# Substitutions in a minibinder against a DUF1456 family protein

The target was a DUF1456 family protein from Bacteroidota.

Target sequence: MDNNTILRQLRFIFDLSDDQMINIFKQADVEVTRAEISDWLKKENQEDFKPIRDKQLATFLNGFINKRRGKREGEQPKPEKSLNNNLIFKKLKIALNFRDTDMLEVFELADLKISKGEINNIFRNPKHPKFVTCKDQFLRNFLTGLQLKYKPESLDQ

Starting binder: MKFKVTLKELKEAIKKALKAGSYIILADFLIKKGLADASEEEIKNEAWLLYYARGEEAEDFVEDNQ

In silico complex, binder last:
Amino acid sequence: MDNNTILRQLRFIFDLSDDQMINIFKQADVEVTRAEISDWLKKENQEDFKPIRDKQLATFLNGFINKRRGKREGEQPKPEKSLNNNLIFKKLKIALNFRDTDMLEVFELADLKISKGEINNIFRNPKHPKFVTCKDQFLRNFLTGLQLKYKPESLDQ
Amino acid sequence: MKFKVTLKELKEAIKKALKAGSYIILADFLIKKGLADASEEEIKNEAWLLYYARGEEAEDFVEDNQ
């Protein structure tokens, strides 16, 4: 699942305006322009489409954590230069303050029955014997479940 | 190379960081303990995630980094 699709879906799920997205980047100490937001939200086949890089998406997700959990004083973390689905999934879990039961509920909304153990394996250190790479379809199912949770009336619209 | 952090030590470090309002205290603790093959930048990012989870993931962190 590409970074721009993830960004567009988060905007839709949480009803984020352009100004709110600019503020999310600012929560991670980065200034972006409205034009940059607009270009990142375009689909790949549109004129002026701009790919959002891993570091930029990591910055947005860190800002999203700060917006939802409160920004603490002191040094902010350096955004990762490389993202994978496991880290994206972890940042979203933390931003939403989800427990294991919340995670299971979200996946069940997307018609995916998973166990607590399957979720925990995604969060493990990559060197752990039980580590599981979060595949694109798994992240898609999570985002679909979030959409069903936060926008139940609008999914078919 | 083993990561030598007990759950008790980690929870105490998290409490100290939360009381001080600084995830850097937790990052410094983890850097001193060493994570196998992890850079200081990676450790700092992990410390920040632990800090914002307010210790709720401490048990899984210890298990995942043994």

Every statement about binding rests on a predicted interface score, and the structures too were computed rather than measured.

## Step 1: E63T

E63T raised predicted affinity and was carried into the working design. In a binder loop, E63 had formed a salt bridge with target R124, whereas threonine made no lasting contact. Binder D60 now packed against R124 and binder E56 paired with target K93, so the benefit may have been indirect.

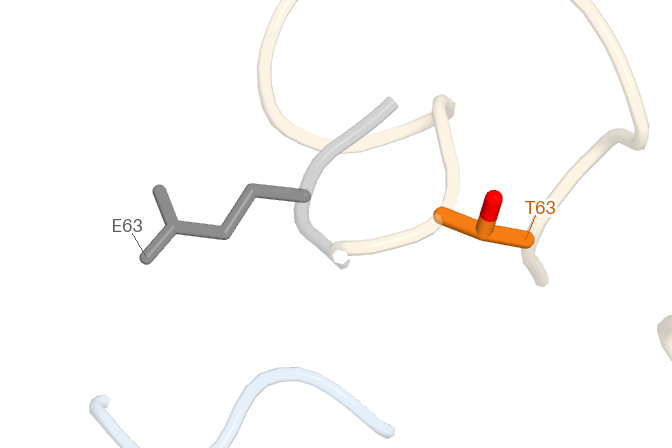
E63T, with the old binder laid onto the new pose; close-ups show the old side chain in gray, the new in orange and target residues in blue, though none is near enough here. Here and below, any dashes link polar atoms that lie close in one sampled model; the text goes by what most predictions agree on, which may be fewer bonds.

## Step 2: D60L

With D60L, predicted affinity was essentially unchanged, and aspartate stayed. This helix 4 residue had packed against target R124 and formed a salt bridge with it. Leucine gave up the charge pair, but added packing on target N120 and a main-chain hydrogen bond with target N125. The gains and losses seem to have cancelled.

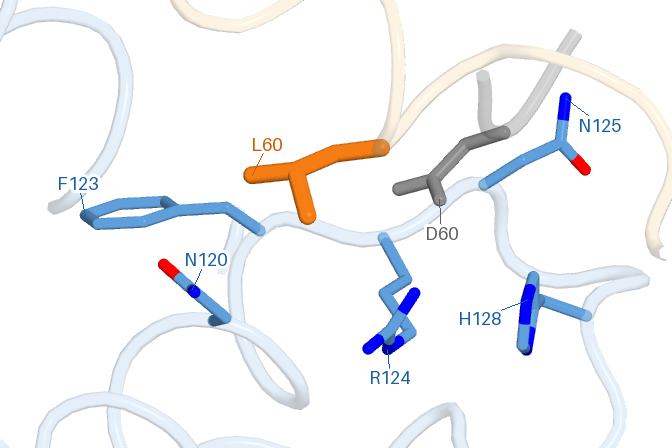
D60L beside target N120, F123, R124, N125 and H128.

## Step 3: W48F

W48F proved superior by the score and was kept. From helix 3, phenylalanine lay against target N62, I65 and P77, just as tryptophan had, so the smaller ring was apparently enough for this patch. Elsewhere, target K90 changed salt-bridge partner from binder E46 to E57, and binder D64 engaged target R124, which suggests that the binder had settled a little differently.

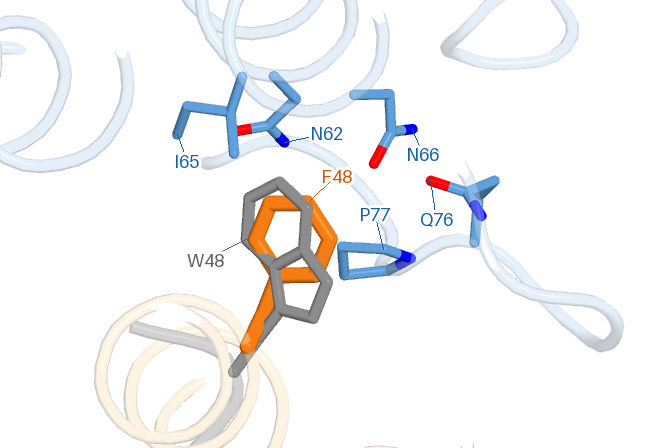
W48F among target N62, I65, N66, Q76 and P77.

## Step 4: Y23Q/K44Q

Predicted affinity was far lower for Y23Q/K44Q, and the pair was discarded. Binder Y23, in helix 2, had hydrogen-bonded to the backbone of target E75 and rested on target P77, while K44, in helix 3, only grazed E75. The variant could not be placed reliably on the target. Losing the ring against the proline is the likelier cause, but neither substitution was tested alone.

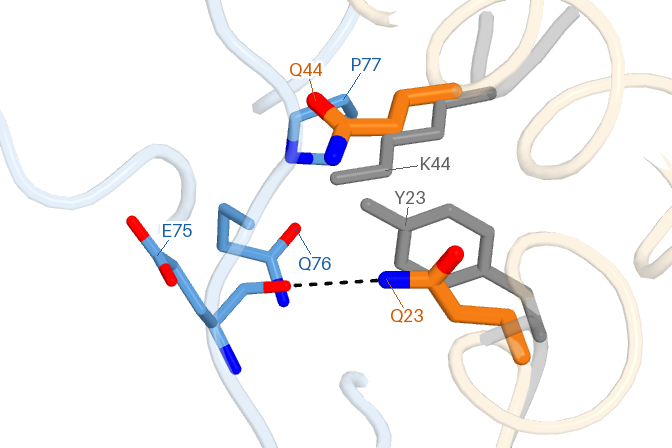
Y23Q/K44Q near target E75, Q76 and P77.

## Step 5: E41G

E41G was far inferior to the working design by the score. Glutamate had packed against target K78 and paired with its charge, and glycine held no stable contact. Glycine also tends to destabilize helices, so the substitution may have loosened helix 3 as well as removing the salt bridge.

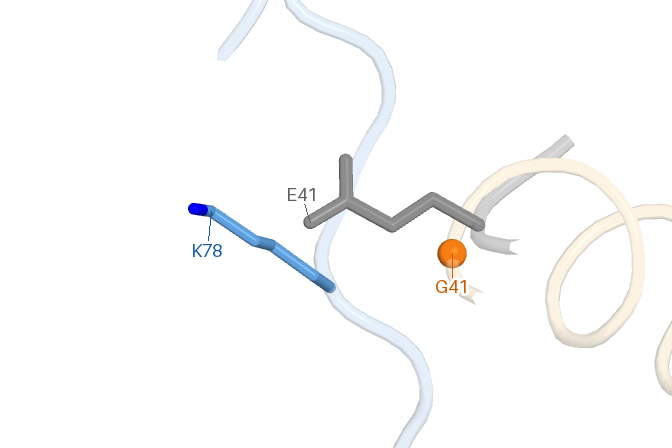
E41G next to target K78.

## Step 6: Y52A/T63Y

Y52A/T63Y came out about level by the score and was not adopted. Binder Y52, at the end of helix 3, had packed against target I65, R69 and I94, with hydrogen bonds to N66, R69 and the G70 backbone. Alanine only brushed that surface, and the new loop tyrosine scarcely reached target R124.

The loss of so many contacts had surprisingly little effect. New contacts from binder E46 and L49 to target K90, and from binder R54 to the target R69 backbone, may have compensated, but the shares of the two substitutions could not be separated.

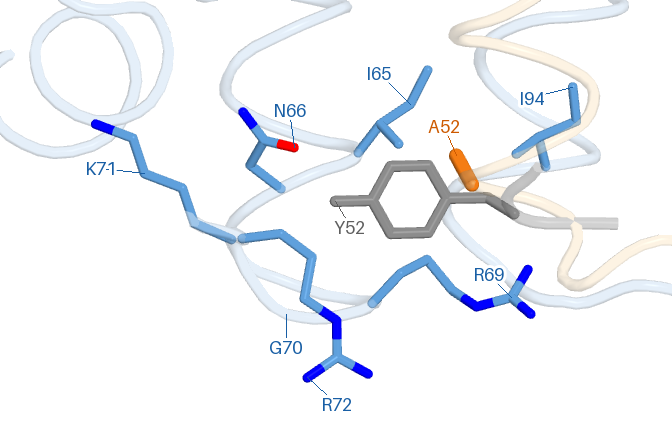
Y52A with target I65, N66, R69, G70 and I94 among its neighbours.

## Step 7: N45D

N45D lowered predicted affinity sharply and was dropped. In helix 3, asparagine had hydrogen-bonded to the backbone of target K78 and lain against target E80. With aspartate, no trustworthy arrangement of the complex emerged. The two side chains are nearly the same shape, so a negative charge beside E80 was the probable difficulty.

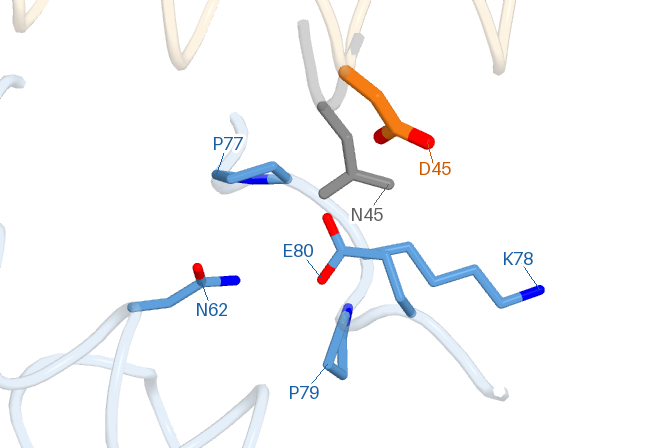
N45D facing target N62, P77, K78, P79 and E80.

## Step 8: A53I

By the score, A53I was much inferior, so alanine remained. Sitting in the loop after helix 3, it had lightly touched target I94, and isoleucine found no consistent partner. Binder E57, D64 and N65 also lost contacts with target K90, R124 and N125, respectively. The bulkier side chain may have shifted the binder's C-terminal portion.

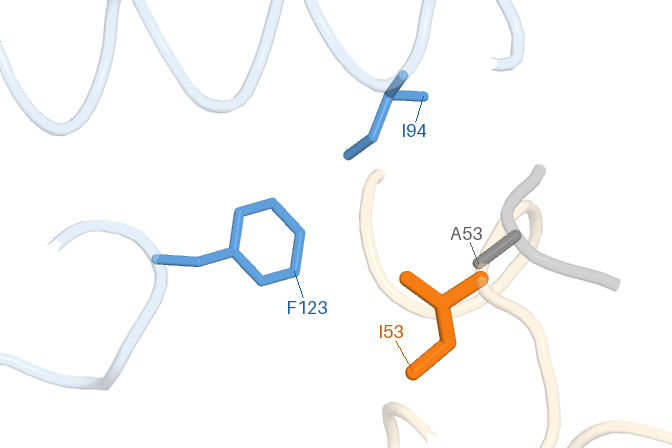
A53I near target I94 and F123.

## Step 9: N45Y/N65Y

The pair N45Y/N65Y gave far lower predicted affinity and was set aside. Binder N45 had contacted target K78 and E80, and loop residue N65 had hydrogen-bonded to target N125. The modelled complex was too uncertain to read new contacts from. A tyrosine could be too large for position 45, although this step alone could not assign the loss.

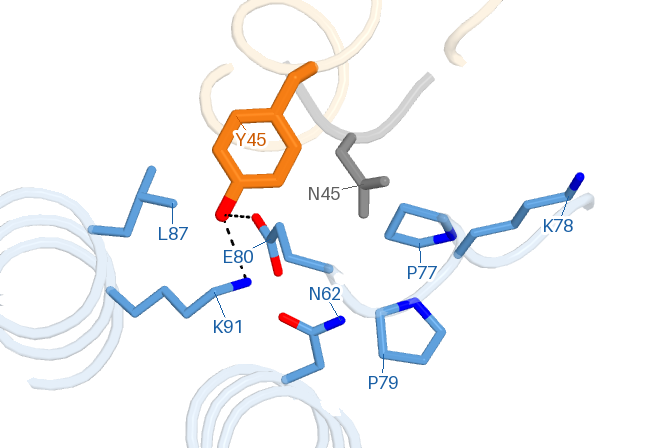
N45Y with target N62, P77 through E80, L87 and K91.

## Step 10: D60F

Predicted affinity was higher with D60F, which joined the working design. By this stage the aspartate had no persistent target contact. Phenylalanine packed against target N120, F123 and R124, and its main chain hydrogen-bonded to that of target N125. An aromatic ring can lie against both another ring and the long side chain of an arginine, which may explain why it helped where leucine, lacking the F123 contact, had not. Binder R54 also gained a hydrogen bond to target N97.

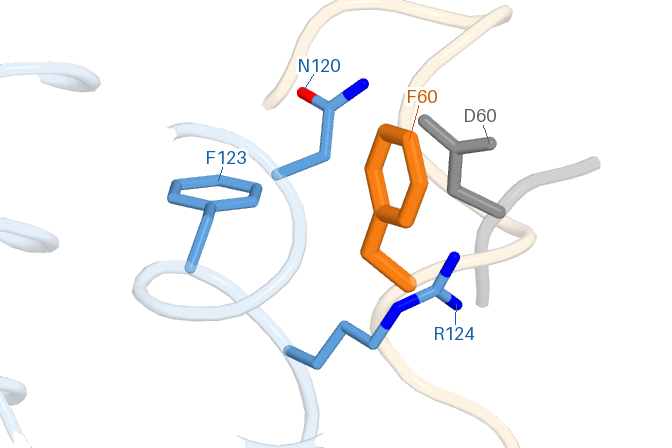
D60F against target N120, F123 and R124.

## Step 11: Y52H

Y52H was markedly inferior by the score, and tyrosine was retained. Histidine preserved the packing on target I65 and the hydrogen bonds to target N66 and R69, but lost the packing on R69 and the bond to the G70 backbone. Binder R54 also let go of target N97 and R99.

Since alanine had been tolerated here, albeit alongside T63Y in an earlier design, lost tyrosine contacts are an incomplete explanation. A polar ring at this site, or the rearrangement of R54, may have carried its own cost.

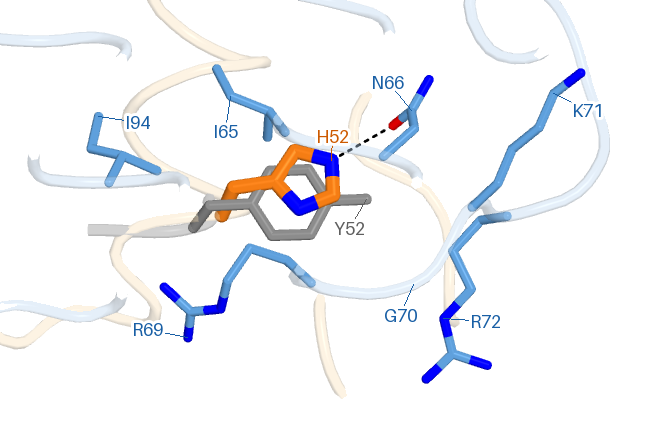
Y52H beside target I65, N66, R69 through R72 and I94.

## Step 12: K32E/Y52H

For K32E/Y52H, predicted affinity was much lower, and neither substitution was kept. Binder position 32, in helix 2, had no regular target contact with either charge. Histidine did pack against target R69 this time, yet the bond to target G70 was again missing, as were the contacts of binder R54 with target N97 and R99. Given step 11, Y52H was probably enough to account for the drop.

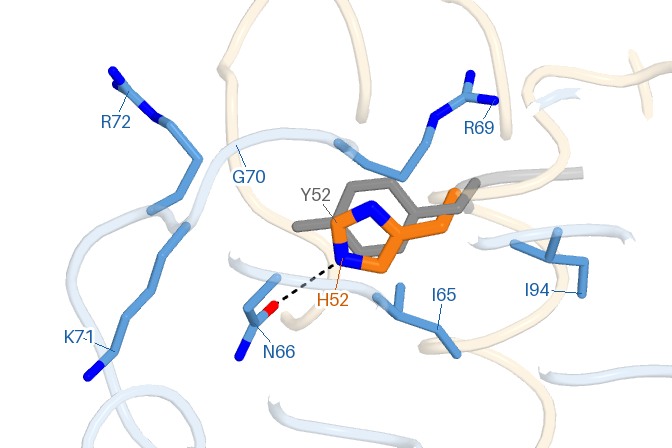
Y52H from the paired substitution, with target I65, N66, R69 through R72 and I94.

## Step 13: N65Y

On its own, N65Y was inferior by the score and was left out. Neither side chain held on to the target from this loop position. Binder K44 lost a salt bridge with target E75, and binder Y52 replaced L49 against target I94, but these distant changes offer no clear explanation. The drop was milder than in step 9, which hints that N45Y contributed there.

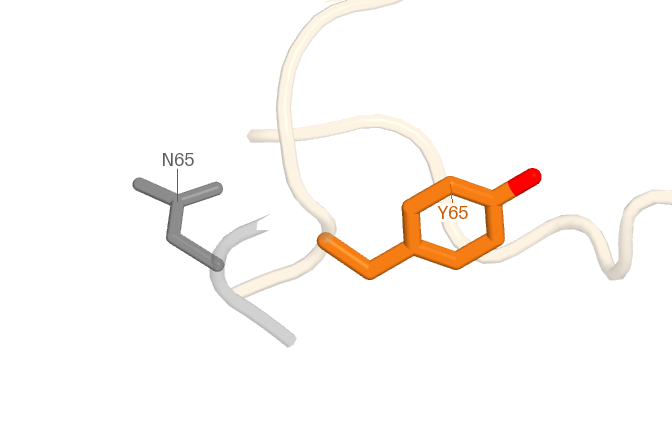
N65Y, with the old binder laid onto the new pose and no target residue near enough to draw.

## Step 14: F3L/E57D

F3L/E57D had higher predicted affinity and became the working design. Binder position 3, in a loop, made no sustained target contact before or after. In helix 4, D57 kept the glutamate's salt bridge to target K93 and its packing on target F123, despite lying near the like charge of target D100. Binder A53 and R54 gained packing on target I94 and N97, respectively. That loop may have become better seated, though the credit cannot go to either substitution individually.

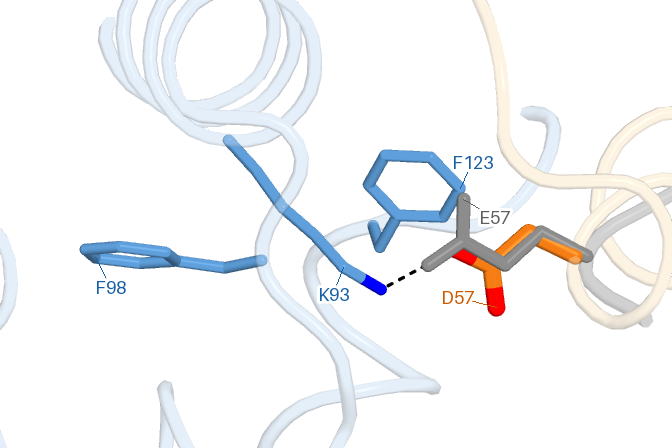
E57D with target K93, F98 and F123.

## Step 15: A53V

A53V made no appreciable difference to predicted affinity and was not carried forward. Valine maintained the contact with target I94 and reached target F123 as well. Taken with the isoleucine result on an earlier design, this suggests room for a little extra bulk but no reward for it.

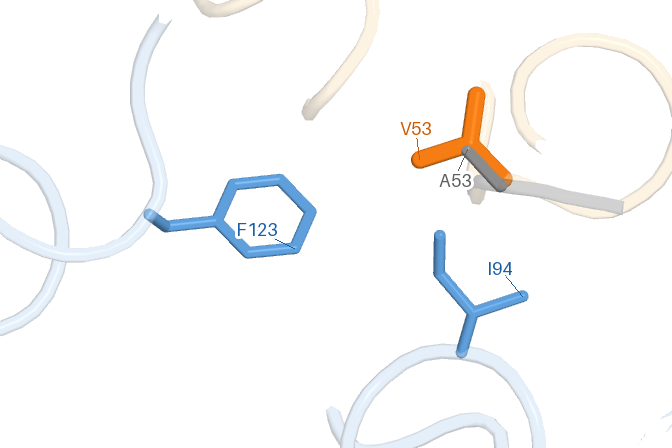
A53V beside target I94 and F123.

## Step 16: D37S

The score put D37S on a par with the working design, which stayed as it was. Neither residue made a stable target contact from this loop. A salt bridge between binder D37 and target K127 had come and gone in other steps, and it appeared dispensable.

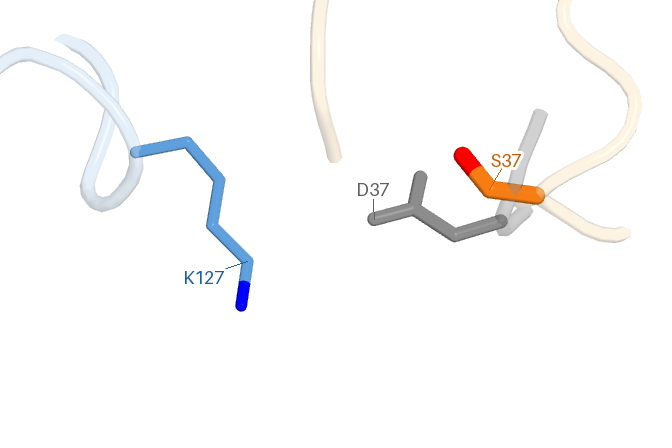
D37S near target K127.

## Step 17: F60I

F60I brought a large fall in predicted affinity and was rejected. Isoleucine still touched target N120, F123 and R124, but the main-chain hydrogen bond with target N125 disappeared. Binder A53 and R54 also lost contacts with target I94 and N97. Branching close to the backbone may have kept helix 4 from seating as before, since leucine and phenylalanine had both allowed the N125 bond.

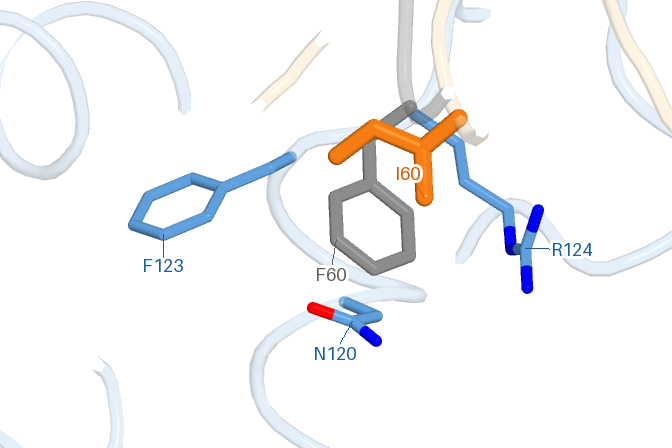
F60I among target N120, F123 and R124.

## Step 18: N45V

N45V was roughly equivalent by the score, so asparagine was left in place. Valine gave up the hydrogen bond to the target K78 backbone, stayed against target E80 and added packing on target P77. Compact nonpolar contact could apparently stand in for that bond, which points to charge as the problem with aspartate and possibly size with tyrosine.

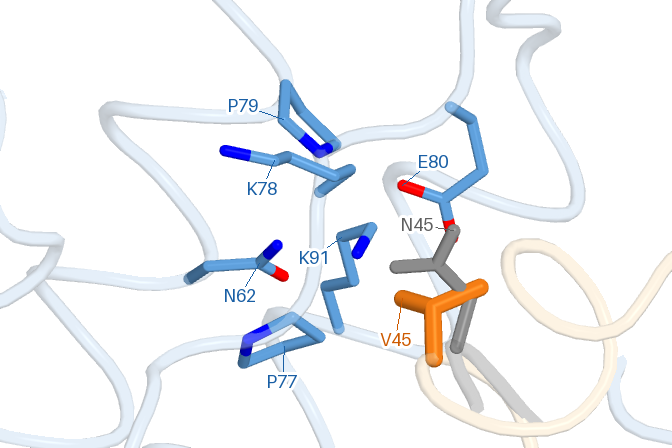
N45V with target N62, P77 through E80 and K91.

## Step 19: F60M

With F60M, predicted affinity was lower, and phenylalanine stayed. Methionine reproduced the packing on target N120, F123 and R124 and the main-chain bond with N125. However, binder D57 and F61 no longer lay against F123, and binder R54 lost its packing on target N97. The rigid ring probably organized this patch better than a flexible chain could.

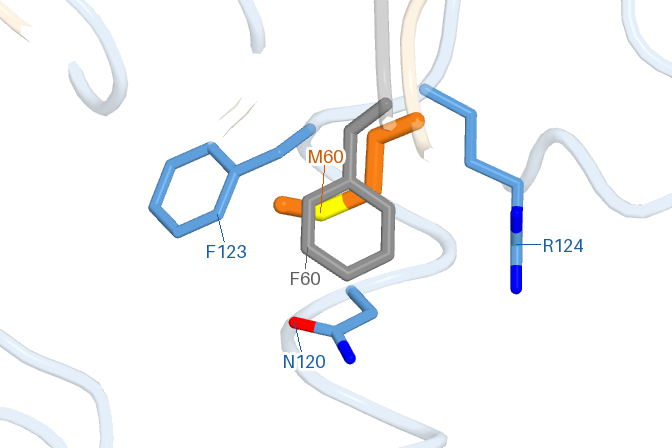
F60M next to target N120, F123 and R124.

## The final design

The best design was the one reached in step 14, carrying F3L/W48F/E57D/D60F/E63T. Its predicted affinity was far higher than that of the starting binder, and its interface was modelled with confidence.

Final sequence: MKLKVTLKELKEAIKKALKAGSYIILADFLIKKGLADASEEEIKNEAFLLYYARGEDAEFFVTDNQ

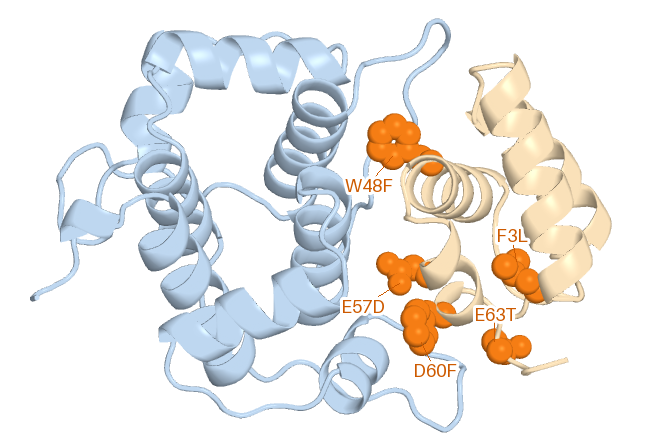
The whole final complex, with the target in pale blue, the binder in pale orange and side chains that differ from the start as orange spheres.

## What this target wants from a binder

The predictions favored aromatic residues on two target patches. On the first, binder F48 covered target N62, I65, N66 and P77 and was preferred to tryptophan, with binder Y23 and Y52 adding packing and hydrogen bonds nearby. On the second, around target N120, F123 and R124, phenylalanine was the best residue tried at binder position 60, supported by F61 and a main-chain bond to target N125.

Around these patches, the favored designs set acidic side chains against target lysines, with binder E41 at K78 and D57 at K93. They had a compact, uncharged residue at binder position 45, either asparagine or valine, a small one at 53, and threonine in place of glutamate at 63.

The predictions argued against glycine at binder position 41, aspartate at 45, histidine at 52, isoleucine at 53, isoleucine or methionine at 60, and tyrosine at 65. They also disfavored Y23Q/K44Q and probably a large ring at 45, though that evidence came only from paired substitutions.